Interviewer: The target is a bacterial phosphoesterase, and the binder is a 79-residue miniprotein. What are the two sequences?

Designer: Target sequence: MKSIGVLSDTHGYLDERIFDHFANCDEIWHAGDIGSVEIIGQLQAFKPTRIVYGNIDTPQVRALTHENLHFEVEGFRVWITHIGGAPPRYNPQVMPVLKSNTPDIFVCGHSHILRVIRDKALNNMLYINPGAAGREGFHKFRTLLRFNLHEGLISQMEAIELGKRGVVYND
Starting binder sequence: MDIEKIFSEESPDSGNYNRIIIFDFDEDGDTMTEYAPYRDKEGRYVVRKRVSPADDPDNVDEEIHVFDSADDVQEFINQ

Folding the sequences together gives this model.
């Protein structure tokens, strides 16, 4: 069993409450737009990490991270990339790969919009956008996501809102 | 999860509150459950619970639950 913490779009701000919410996670996934080298160091000192860069990230941040991560964990094939779009309209550069080699879990950021849904057209692929954890952008909510992976099962999928006002907005 | 850190000091109707959102995957349908814990004027622990189908978020079933302690809320959310 692996417990996963997912965040994205920190934009140079790492809310310290993240360490409390992810304390029991085995590893952390960051879906890009990190915003500083310091944040990479803080996450790596805290837990094993998988980090992609986003469109706002400097060459220094890019040199320490990846554009795409493809890996397998607990029997799940995972793809993390920053600009993925969202079902039913994925990024045109992503969609052909999703169709030809569909992962079990696809993680992206960029939109700052929290969304977790199984895409029935892509073999019930789990689409994850953890929303934005940072203070910059037009999002109304800062969010984190965590869940468990165990031998083909996804459980305890939970998003946590970090201290913004009350109204839930869907895409 | 540190449940004490998620309680807002205002009701969800004020627009300034925290949420925990749980996604459940099931062969009969995927659901989204939102818990909005807050403290009422009497200092009681209150949770607004909303449940909707993952693909139909406007179809919401809402409940309000009142508890005497944060531990009771944690048990309620974790069940």
């Amino acid at each position: 069993m692996k417990s996963i913490g997912v965040l994205s779009d920190t934009h140079g701000y790492l809310d310290e409450r993240i360490f409390d919410h992810f304390a029991n996670c085995d590893e952390i996934w960051h879906a890009g737009d990190i915003g500083s080298v310091e944040i990479i160091g803080q996450l790596q000192a805290f837990k094993p990490t998988r980090i992609v860069y986003g469109n706002i990230d400097t060459p220094q941040v890019r040199a320490l991270t990846h554009e795409n991560l493809h890996f397998e964990v607990e029997g799940f094939r995972v793809w993390i990339t920053h600009i993925g779009g969202a079902p039913p309209r994925y990024n045109p550069q992503v969609m052909p790969v999703l169709k030809s080699n569909t992962p079990d879990i696809f993680v992206c950021g960029h939109s700052h919009i929290l969304r977790v849904i199984r895409d029935k057209a892509l073999n019930n692929m789990l689409y994850i956008n953890p929303g934005a954890a940072g203070r910059e952008g037009f999002h109304k909510f800062r969010t984190l996501l965590r869940f468990n992976l165990h031998e083909g099962l996804i459980s305890q999928m939970e998003a946590i809102e970090l201290g913004k006002r009350g109204v839930v907005y869907n895409d | 999860m540190d449940i004490e850190k998620i309680f807002s000091e205002e009701s969800p109707d004020s627009g300034n509150y925290n949420r925990i959102i749980i996604f459940d995957f099931d062969e009969d349908g995927d659901t989204m459950t939102e818990y909005a814990p807050y403290r009422d004027k009497e200092g009681r622990y209150v949770v607004r619970k909303r449940v909707s189908p993952a693909d139909d978020p406007d179809n919401v079933d809402e409940e309000i639950h009142v508890f005497d302690s944060a531990d009771d809320v944690q048990e309620f959310i974790n069940q």
Structures and binding outcomes here are all computed; none has been measured.

Interviewer: The first candidate carries p.Ala54Ser and p.Pro57Val, both in a binder loop. How does it fare?

Designer: It is expected to bind about as strongly as the start, which remains the best design so far. Ala54 only grazes the target's Ile117, and Ser54 does little more, touching Val116 as well. Pro57 has a glancing contact with the target's Asn170 that Val57 loses. The binder also shifts in its modelled position. With so little contact at stake, a small effect is plausible.

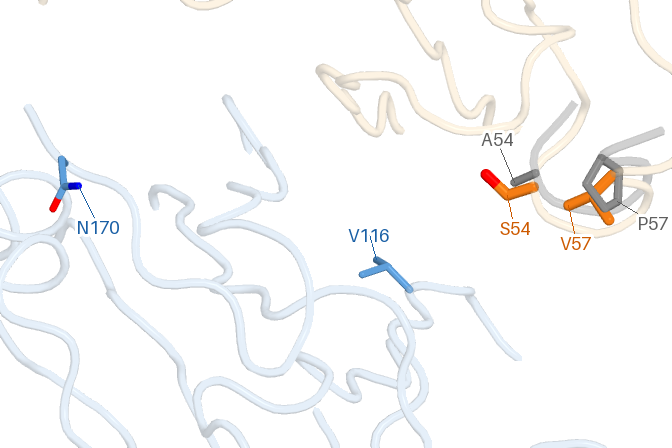
Binder mutations p.Ala54Ser and p.Pro57Val near the target's Val116 and Asn170, with old side chains gray, new ones orange and target residues blue. In every panel, a dashed line is a polar contact in that particular model; only those that persist from model to model count as bonds in the text.

Interviewer: Next come p.Asn18Arg and p.Asp26Gly, in loops on either side of the binder's first strand.

Designer: Again, no real change in binding is predicted, and the best design so far stays put. Asn18 lightly touches the target's Glu161 to Lys164, whereas Arg18 comes close to the target's Arg17, a like charge. Gly26 gains a backbone hydrogen bond to the target's Arg118, which Asp26 only brushes. Perhaps the repulsion and the new bond offset each other.

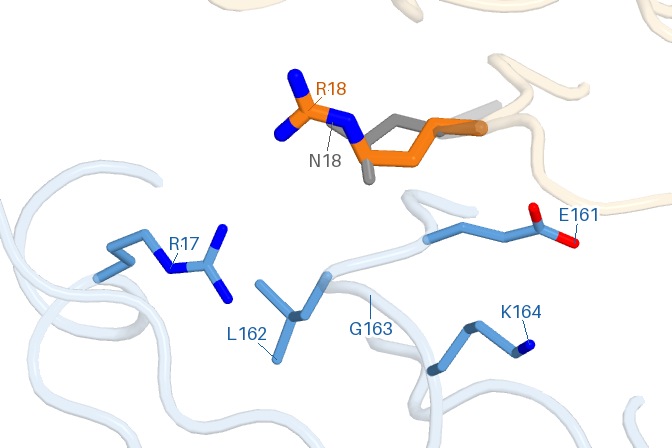
Binder mutation p.Asn18Arg beside the target's Arg17, Glu161, Leu162, Gly163 and Lys164.

Interviewer: The following candidate has p.Phe23Tyr in the first strand and p.Asp30Tyr in a loop.

Designer: It is predicted to be a far weaker binder, so it is dropped. Phe23 lies against the target's Val116 and Met157 and pairs backbone to backbone with Met157, while Asp30 forms a salt bridge with the target's Arg118. With both changed, the model finds no reliable placement. Tyrosine cannot supply aspartate's negative charge, which may contribute, but the two effects aren't separated.

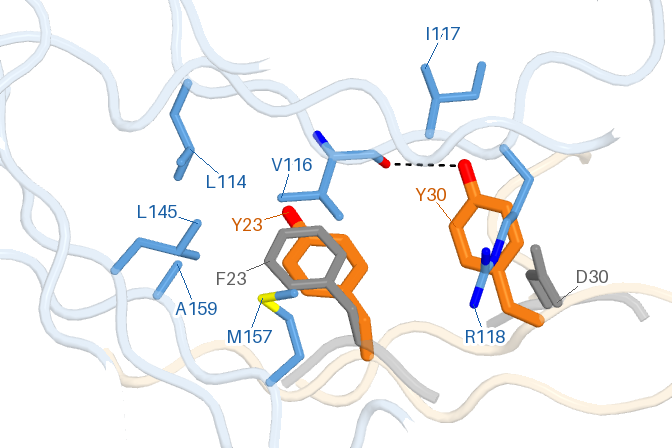
Binder mutations p.Phe23Tyr and p.Asp30Tyr near the target's Val116, Arg118 and Met157.

Interviewer: What about p.Tyr17His, in the loop before the first strand, with p.Phe25Asn within that strand?

Designer: Binding is predicted to weaken greatly, and the best design so far is unchanged. Tyr17 makes only light contacts here, but Phe25 sits against the target's Val116, Arg118, Leu126, Ile154 and Met157. The changed binder has no trustworthy docked position. Polar asparagine is probably a poor match for that largely nonpolar patch, though histidine's share is unknown.

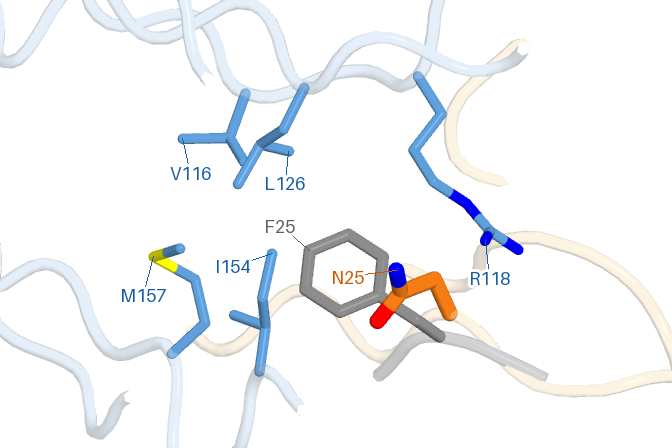
Binder mutation p.Phe25Asn, laid onto the earlier design's pose, near the target's Val116, Arg118, Leu126, Ile154 and Met157.

Interviewer: Now p.Asn16Gly, in the same loop as Tyr17, and p.Gln74Val, in the binder's helix.

Designer: This candidate is expected to be a stronger binder and becomes the best design so far. Residue 16 has only light contacts before and after, and residue 74 has no steady ones. The binder shifts, however: Asn18 now hydrogen-bonds to the target's Arg17 and His21, and Ile21 rests on Glu161. In exchange, Phe25 loses its packing on Leu126 and Met157, and Asp30 its salt bridge with Arg118. The contacts don't show which mutation matters.

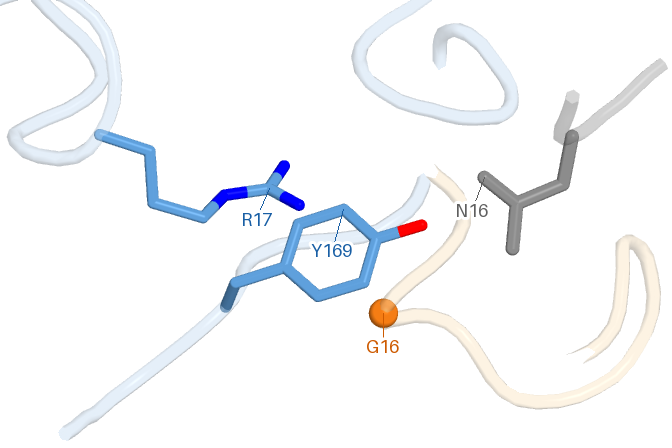
Binder mutation p.Asn16Gly near the target's Arg17 and Tyr169, with the old binder laid onto the new pose.

Interviewer: On that new background, p.Ala54Leu and p.Pro57Ala return to the loop from the first candidate.

Designer: They are predicted to weaken binding severely, and neither is kept. After the shift, Ala54 pairs backbone to backbone with the target's Arg118 and lies against it, while Pro57 rests on Ile117. The model can't place the altered binder with confidence. Leucine's extra bulk may not fit so close to Arg118, but the alanine at 57 could also contribute.

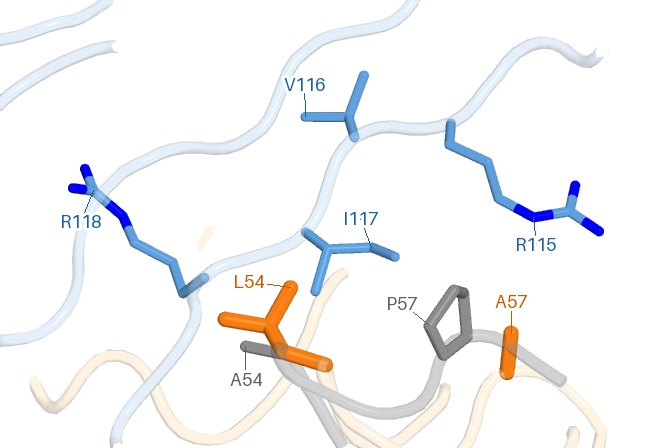
Binder mutations p.Ala54Leu and p.Pro57Ala near the target's Arg115, Val116, Ile117 and Arg118.

Interviewer: Then p.Ile22Tyr, in the first strand, and p.Asp55Trp, in that same loop.

Designer: Predicted binding is about level with the best design so far, which stays. Tyr22 settles against the target's Glu158, and Trp55 against Lys120, where the old residues made only slight contact. Meanwhile Asn18 loses its hydrogen bond to His21. That loss may cancel the added packing.

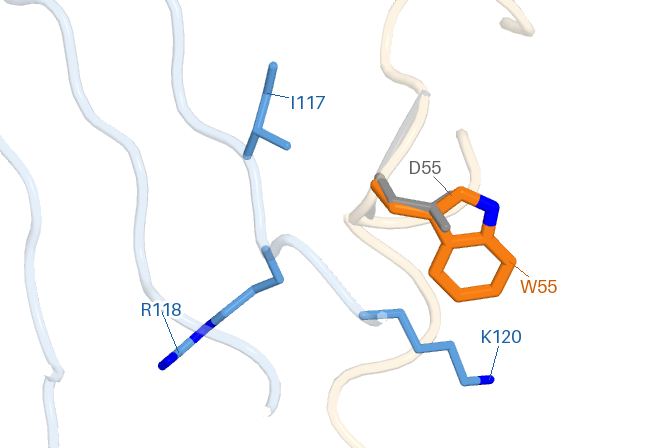
Binder mutation p.Asp55Trp near the target's Ile117, Arg118 and Lys120.

Interviewer: How about p.Ile20Thr, in the first strand, with p.Asp58Ile, in the loop?

Designer: This one is expected to be a weaker binder, and it isn't carried forward. Thr20 keeps the packing on the target's Glu158 and adds Ile160. Asp58 has a salt bridge with the target's Arg115, and Ile58 merely skims that residue. Losing an opposite charge there is a likely reason.

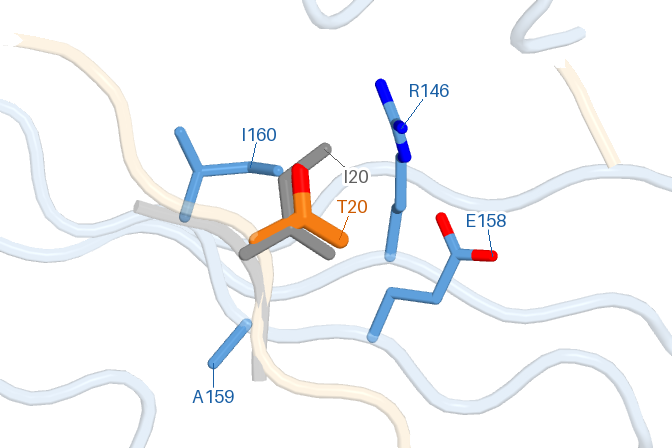
Binder mutation p.Ile20Thr near the target's Arg146, Glu158, Ala159 and Ile160.

Interviewer: The next pair is p.Phe23Ile and p.Asp24Gly, neighbors in the first strand.

Designer: Stronger binding is predicted, and this becomes the best design so far. Ile23 keeps the backbone pairing and packing with the target's Met157 but gives up Phe23's contacts with Val116, Glu158 and Ala159. Phe25 regains its packing on Leu126. Residue 24 has no steady contact either way. Possibly the smaller side chain at 23 leaves room for Phe25, though glycine's part is unresolved.

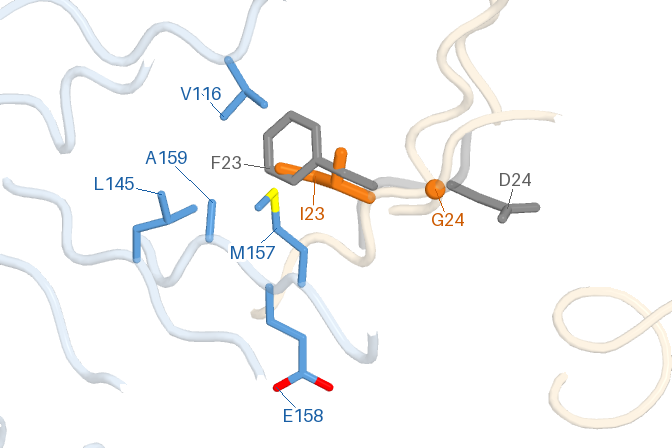
Binder mutations p.Phe23Ile and p.Asp24Gly near the target's Val116, Leu145, Met157, Glu158 and Ala159.

Interviewer: What happens with p.Gly15Ala, in the loop, and p.Arg19Ser, at the start of the first strand?

Designer: The candidate is predicted to bind much more weakly, so the best design so far holds. Arg19 has a salt bridge with the target's Glu161, packs on it, and pairs with its backbone. Ser19 retains only the backbone pairing. Residue 15 makes slight contacts before and after. The lost charge pairing is the likelier cause, but Ala15 isn't ruled out.

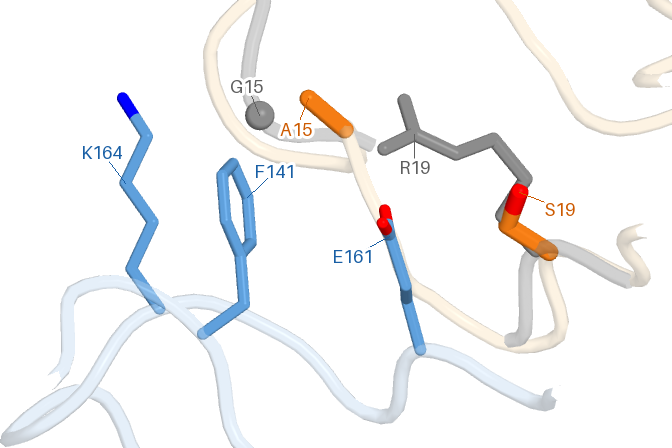
Binder mutations p.Gly15Ala and p.Arg19Ser near the target's Phe141, Glu161 and Lys164.

Interviewer: Here are p.Tyr17Phe and p.Asp30Tyr, both in loops.

Designer: Predicted binding falls sharply, and both are discarded. Tyr17 now packs on the target's Gly163, and Asp30 forms a salt bridge with Lys120. The changed binder has no dependable modelled position. Tyrosine at 30 can't replace the negative charge facing Lys120, which may explain part of the drop.

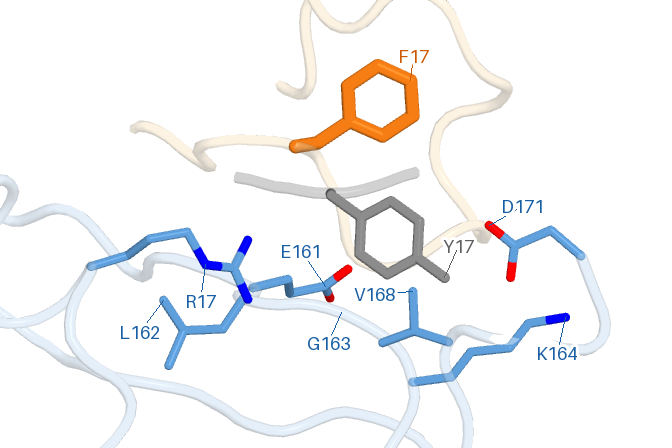
Binder mutation p.Tyr17Phe, laid onto the earlier design's pose, near the target's Arg17, Glu161, Gly163 and Lys164.

Interviewer: And p.Ile21Phe, in the first strand, with p.Pro57Asn in the loop?

Designer: It is expected to be a far weaker binder, leaving the best design so far in place. Phe21 keeps its backbone pairing with the target's Ala159 and its packing on Glu161, and even adds packing on Ala159. Asn57 swaps Pro57's packing on Ile117 for a side-chain hydrogen bond to Val116's backbone. These contacts alone don't account for so large a drop.

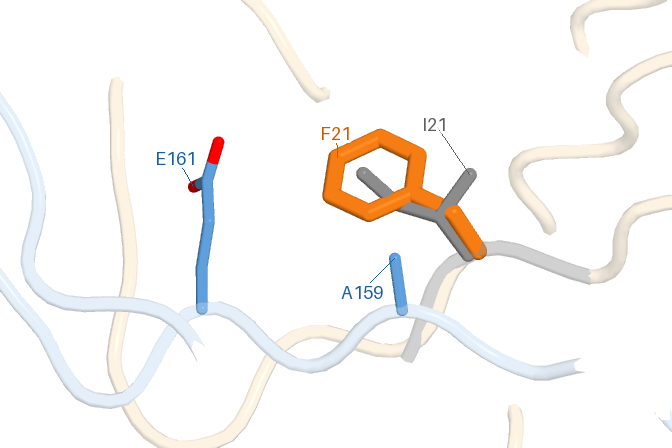
Binder mutation p.Ile21Phe near the target's Ala159 and Glu161.

Interviewer: The next candidate combines p.Arg19Gln and p.Ala54Glu.

Designer: These are predicted to weaken binding greatly, and they go no further. Gln19 keeps only the backbone pairing with the target's Glu161. Glu54 still reaches Arg118 and adds Ile117, yet nearby Asp55, Pro57 and Asp58 lose their contacts with Lys120, Ile117 and Arg115. Uncharged glutamine can't form arginine's salt bridge, a probable factor alongside the disturbed loop.

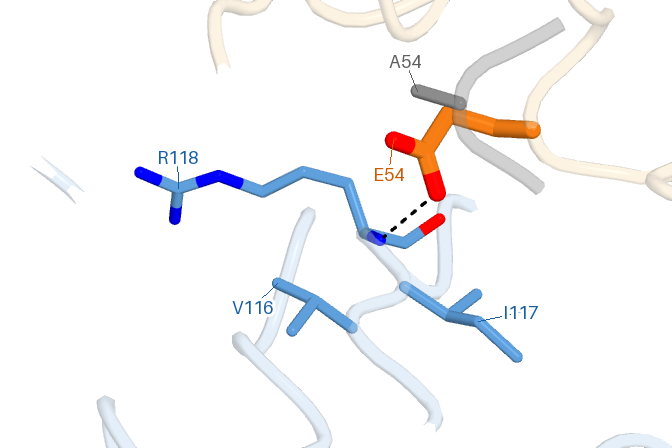
Binder mutation p.Ala54Glu near the target's Val116, Ile117 and Arg118.

Interviewer: Now p.Tyr17Trp joins p.Ile21Phe.

Designer: Weaker binding is predicted, so the best design so far stands. Phe21 again gains packing on the target's Ala159, but Trp17 loses Tyr17's packing on Gly163 and has no steady contact. The larger ring may fit poorly there, though Phe21 could share the blame.

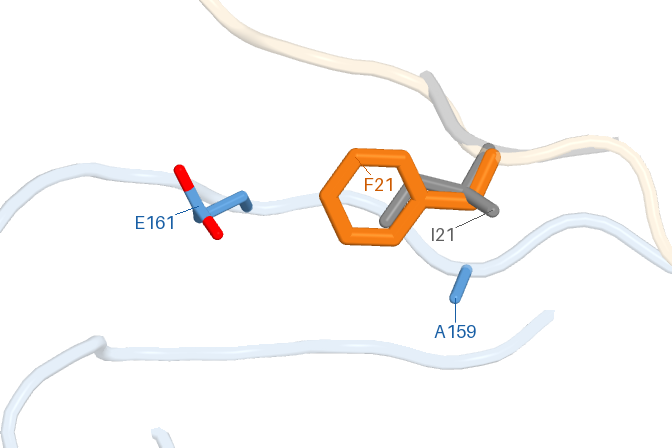
Binder mutation p.Ile21Phe, from the candidate with p.Tyr17Trp, near the target's Ala159 and Glu161.

Interviewer: What do p.Asp13Gln, in the loop, and p.Arg19Ile do together?

Designer: They are expected to make a much weaker binder, and neither is adopted. Asp13 has no steady target contact, while Arg19 has its salt bridge with Glu161. The model offers no convincing placement for the new version. Isoleucine has no charge to offer Glu161, a plausible reason.

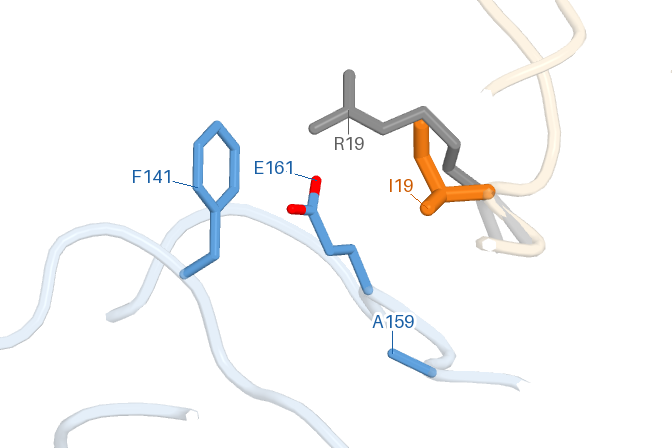
Binder mutation p.Arg19Ile, laid onto the earlier design's pose, near the target's Phe141, Ala159 and Glu161.

Interviewer: Two first-strand changes follow, p.Ile21Met and p.Ile23Val.

Designer: A large loss of binding is predicted, and the best design so far remains. Oddly, both positions keep their backbone pairings and packing, and Met21 adds packing on the target's Ala159. The listed contacts don't explain the result.

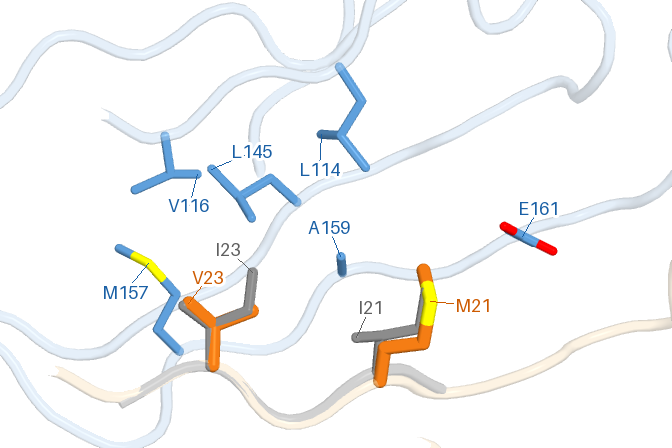
Binder mutations p.Ile21Met and p.Ile23Val near the target's Val116, Met157, Ala159 and Glu161.

Interviewer: Next, p.Asp13Glu with p.Arg19Tyr.

Designer: This candidate is predicted to bind far more weakly and is set aside. Tyr19 keeps the backbone pairing and packing with the target's Glu161 and adds a hydrogen bond, but has no salt bridge. Glu13 makes no steady contact, and Asp55 loses its packing on Lys120. The missing positive charge may outweigh the new bond.

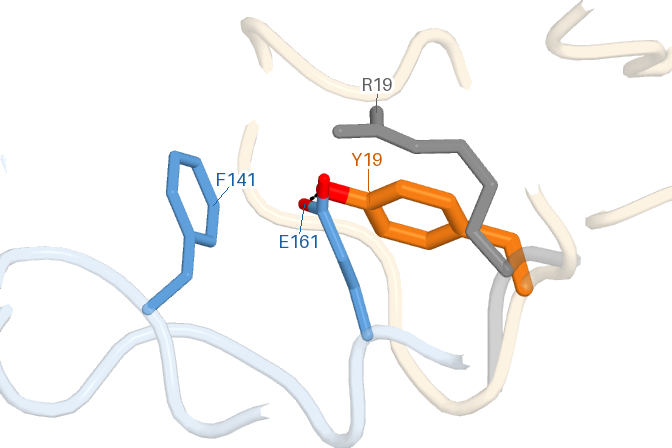
Binder mutation p.Arg19Tyr near the target's Phe141 and Glu161.

Interviewer: And p.Ser11Asn, in a loop, with p.Val46Ala, in the third strand?

Designer: Binding is predicted to strengthen, and this becomes the best design so far. Neither residue steadily touches the target, before or after. Nearby, Pro12 gains packing on the target's Phe141 and Lys164, and Asp13 on Lys164. How the mutations bring that about isn't clear from the contacts.

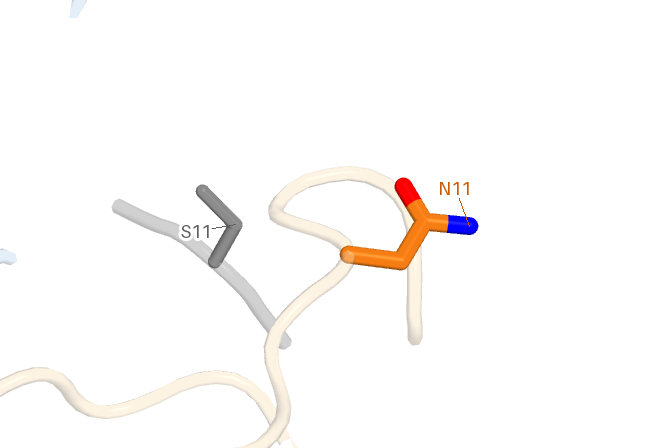
Binder mutation p.Ser11Asn, with the old binder laid onto the new pose and no target residue close enough to be drawn.

Interviewer: Which design finishes as the overall best?

Designer: That one, with p.Ser11Asn, p.Asn16Gly, p.Phe23Ile, p.Asp24Gly, p.Val46Ala and p.Gln74Val. It is predicted to bind far more strongly than the start, in a confidently modelled pose.
Final binder sequence: MDIEKIFSEENPDSGGYNRIIIIGFDEDGDTMTEYAPYRDKEGRYAVRKRVSPADDPDNVDEEIHVFDSADDVVEFINQ

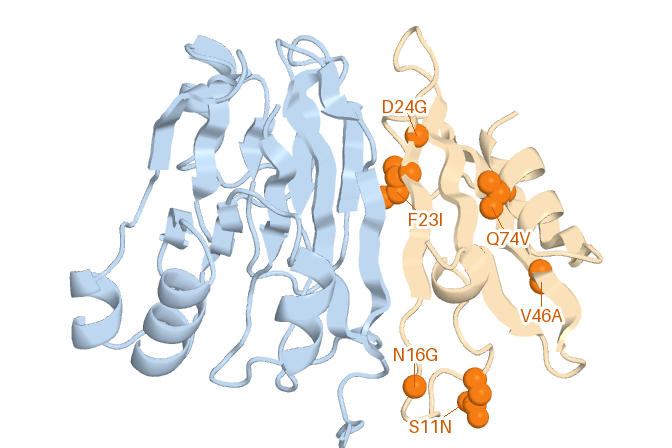
The whole final complex, with the target pale blue, the binder pale orange, and side chains that differ from the start as orange spheres.

Interviewer: So what does this target want from a binder?

Designer: The predictions favor a first strand that pairs with the target's Met157, Ala159 and Glu161 through residues 23, 21 and 19. Isoleucine is the best choice seen at 21 and 23, and a large nonpolar side chain suits 25. Arginine is favored at 19: serine, glutamine, isoleucine and tyrosine all come with large predicted losses, though always beside another mutation. The final model shows only its backbone pairing, so the salt bridge with Glu161 isn't the whole story.

Around the strand, acids at 30 and 58 suit the target's Lys120 and Arg115. Tyrosine is favored at 17, where it touches Phe141, Glu161 and Gly163 in the final model. Ala54 and Pro57 fit beside Arg118 and Ile117, while position 55 appears to tolerate tryptophan.

What to avoid is removing charge at 19, 30 or 58, putting a polar side chain at 25, or enlarging 54. Because mutations came in pairs, each of these is a leaning rather than a proven rule.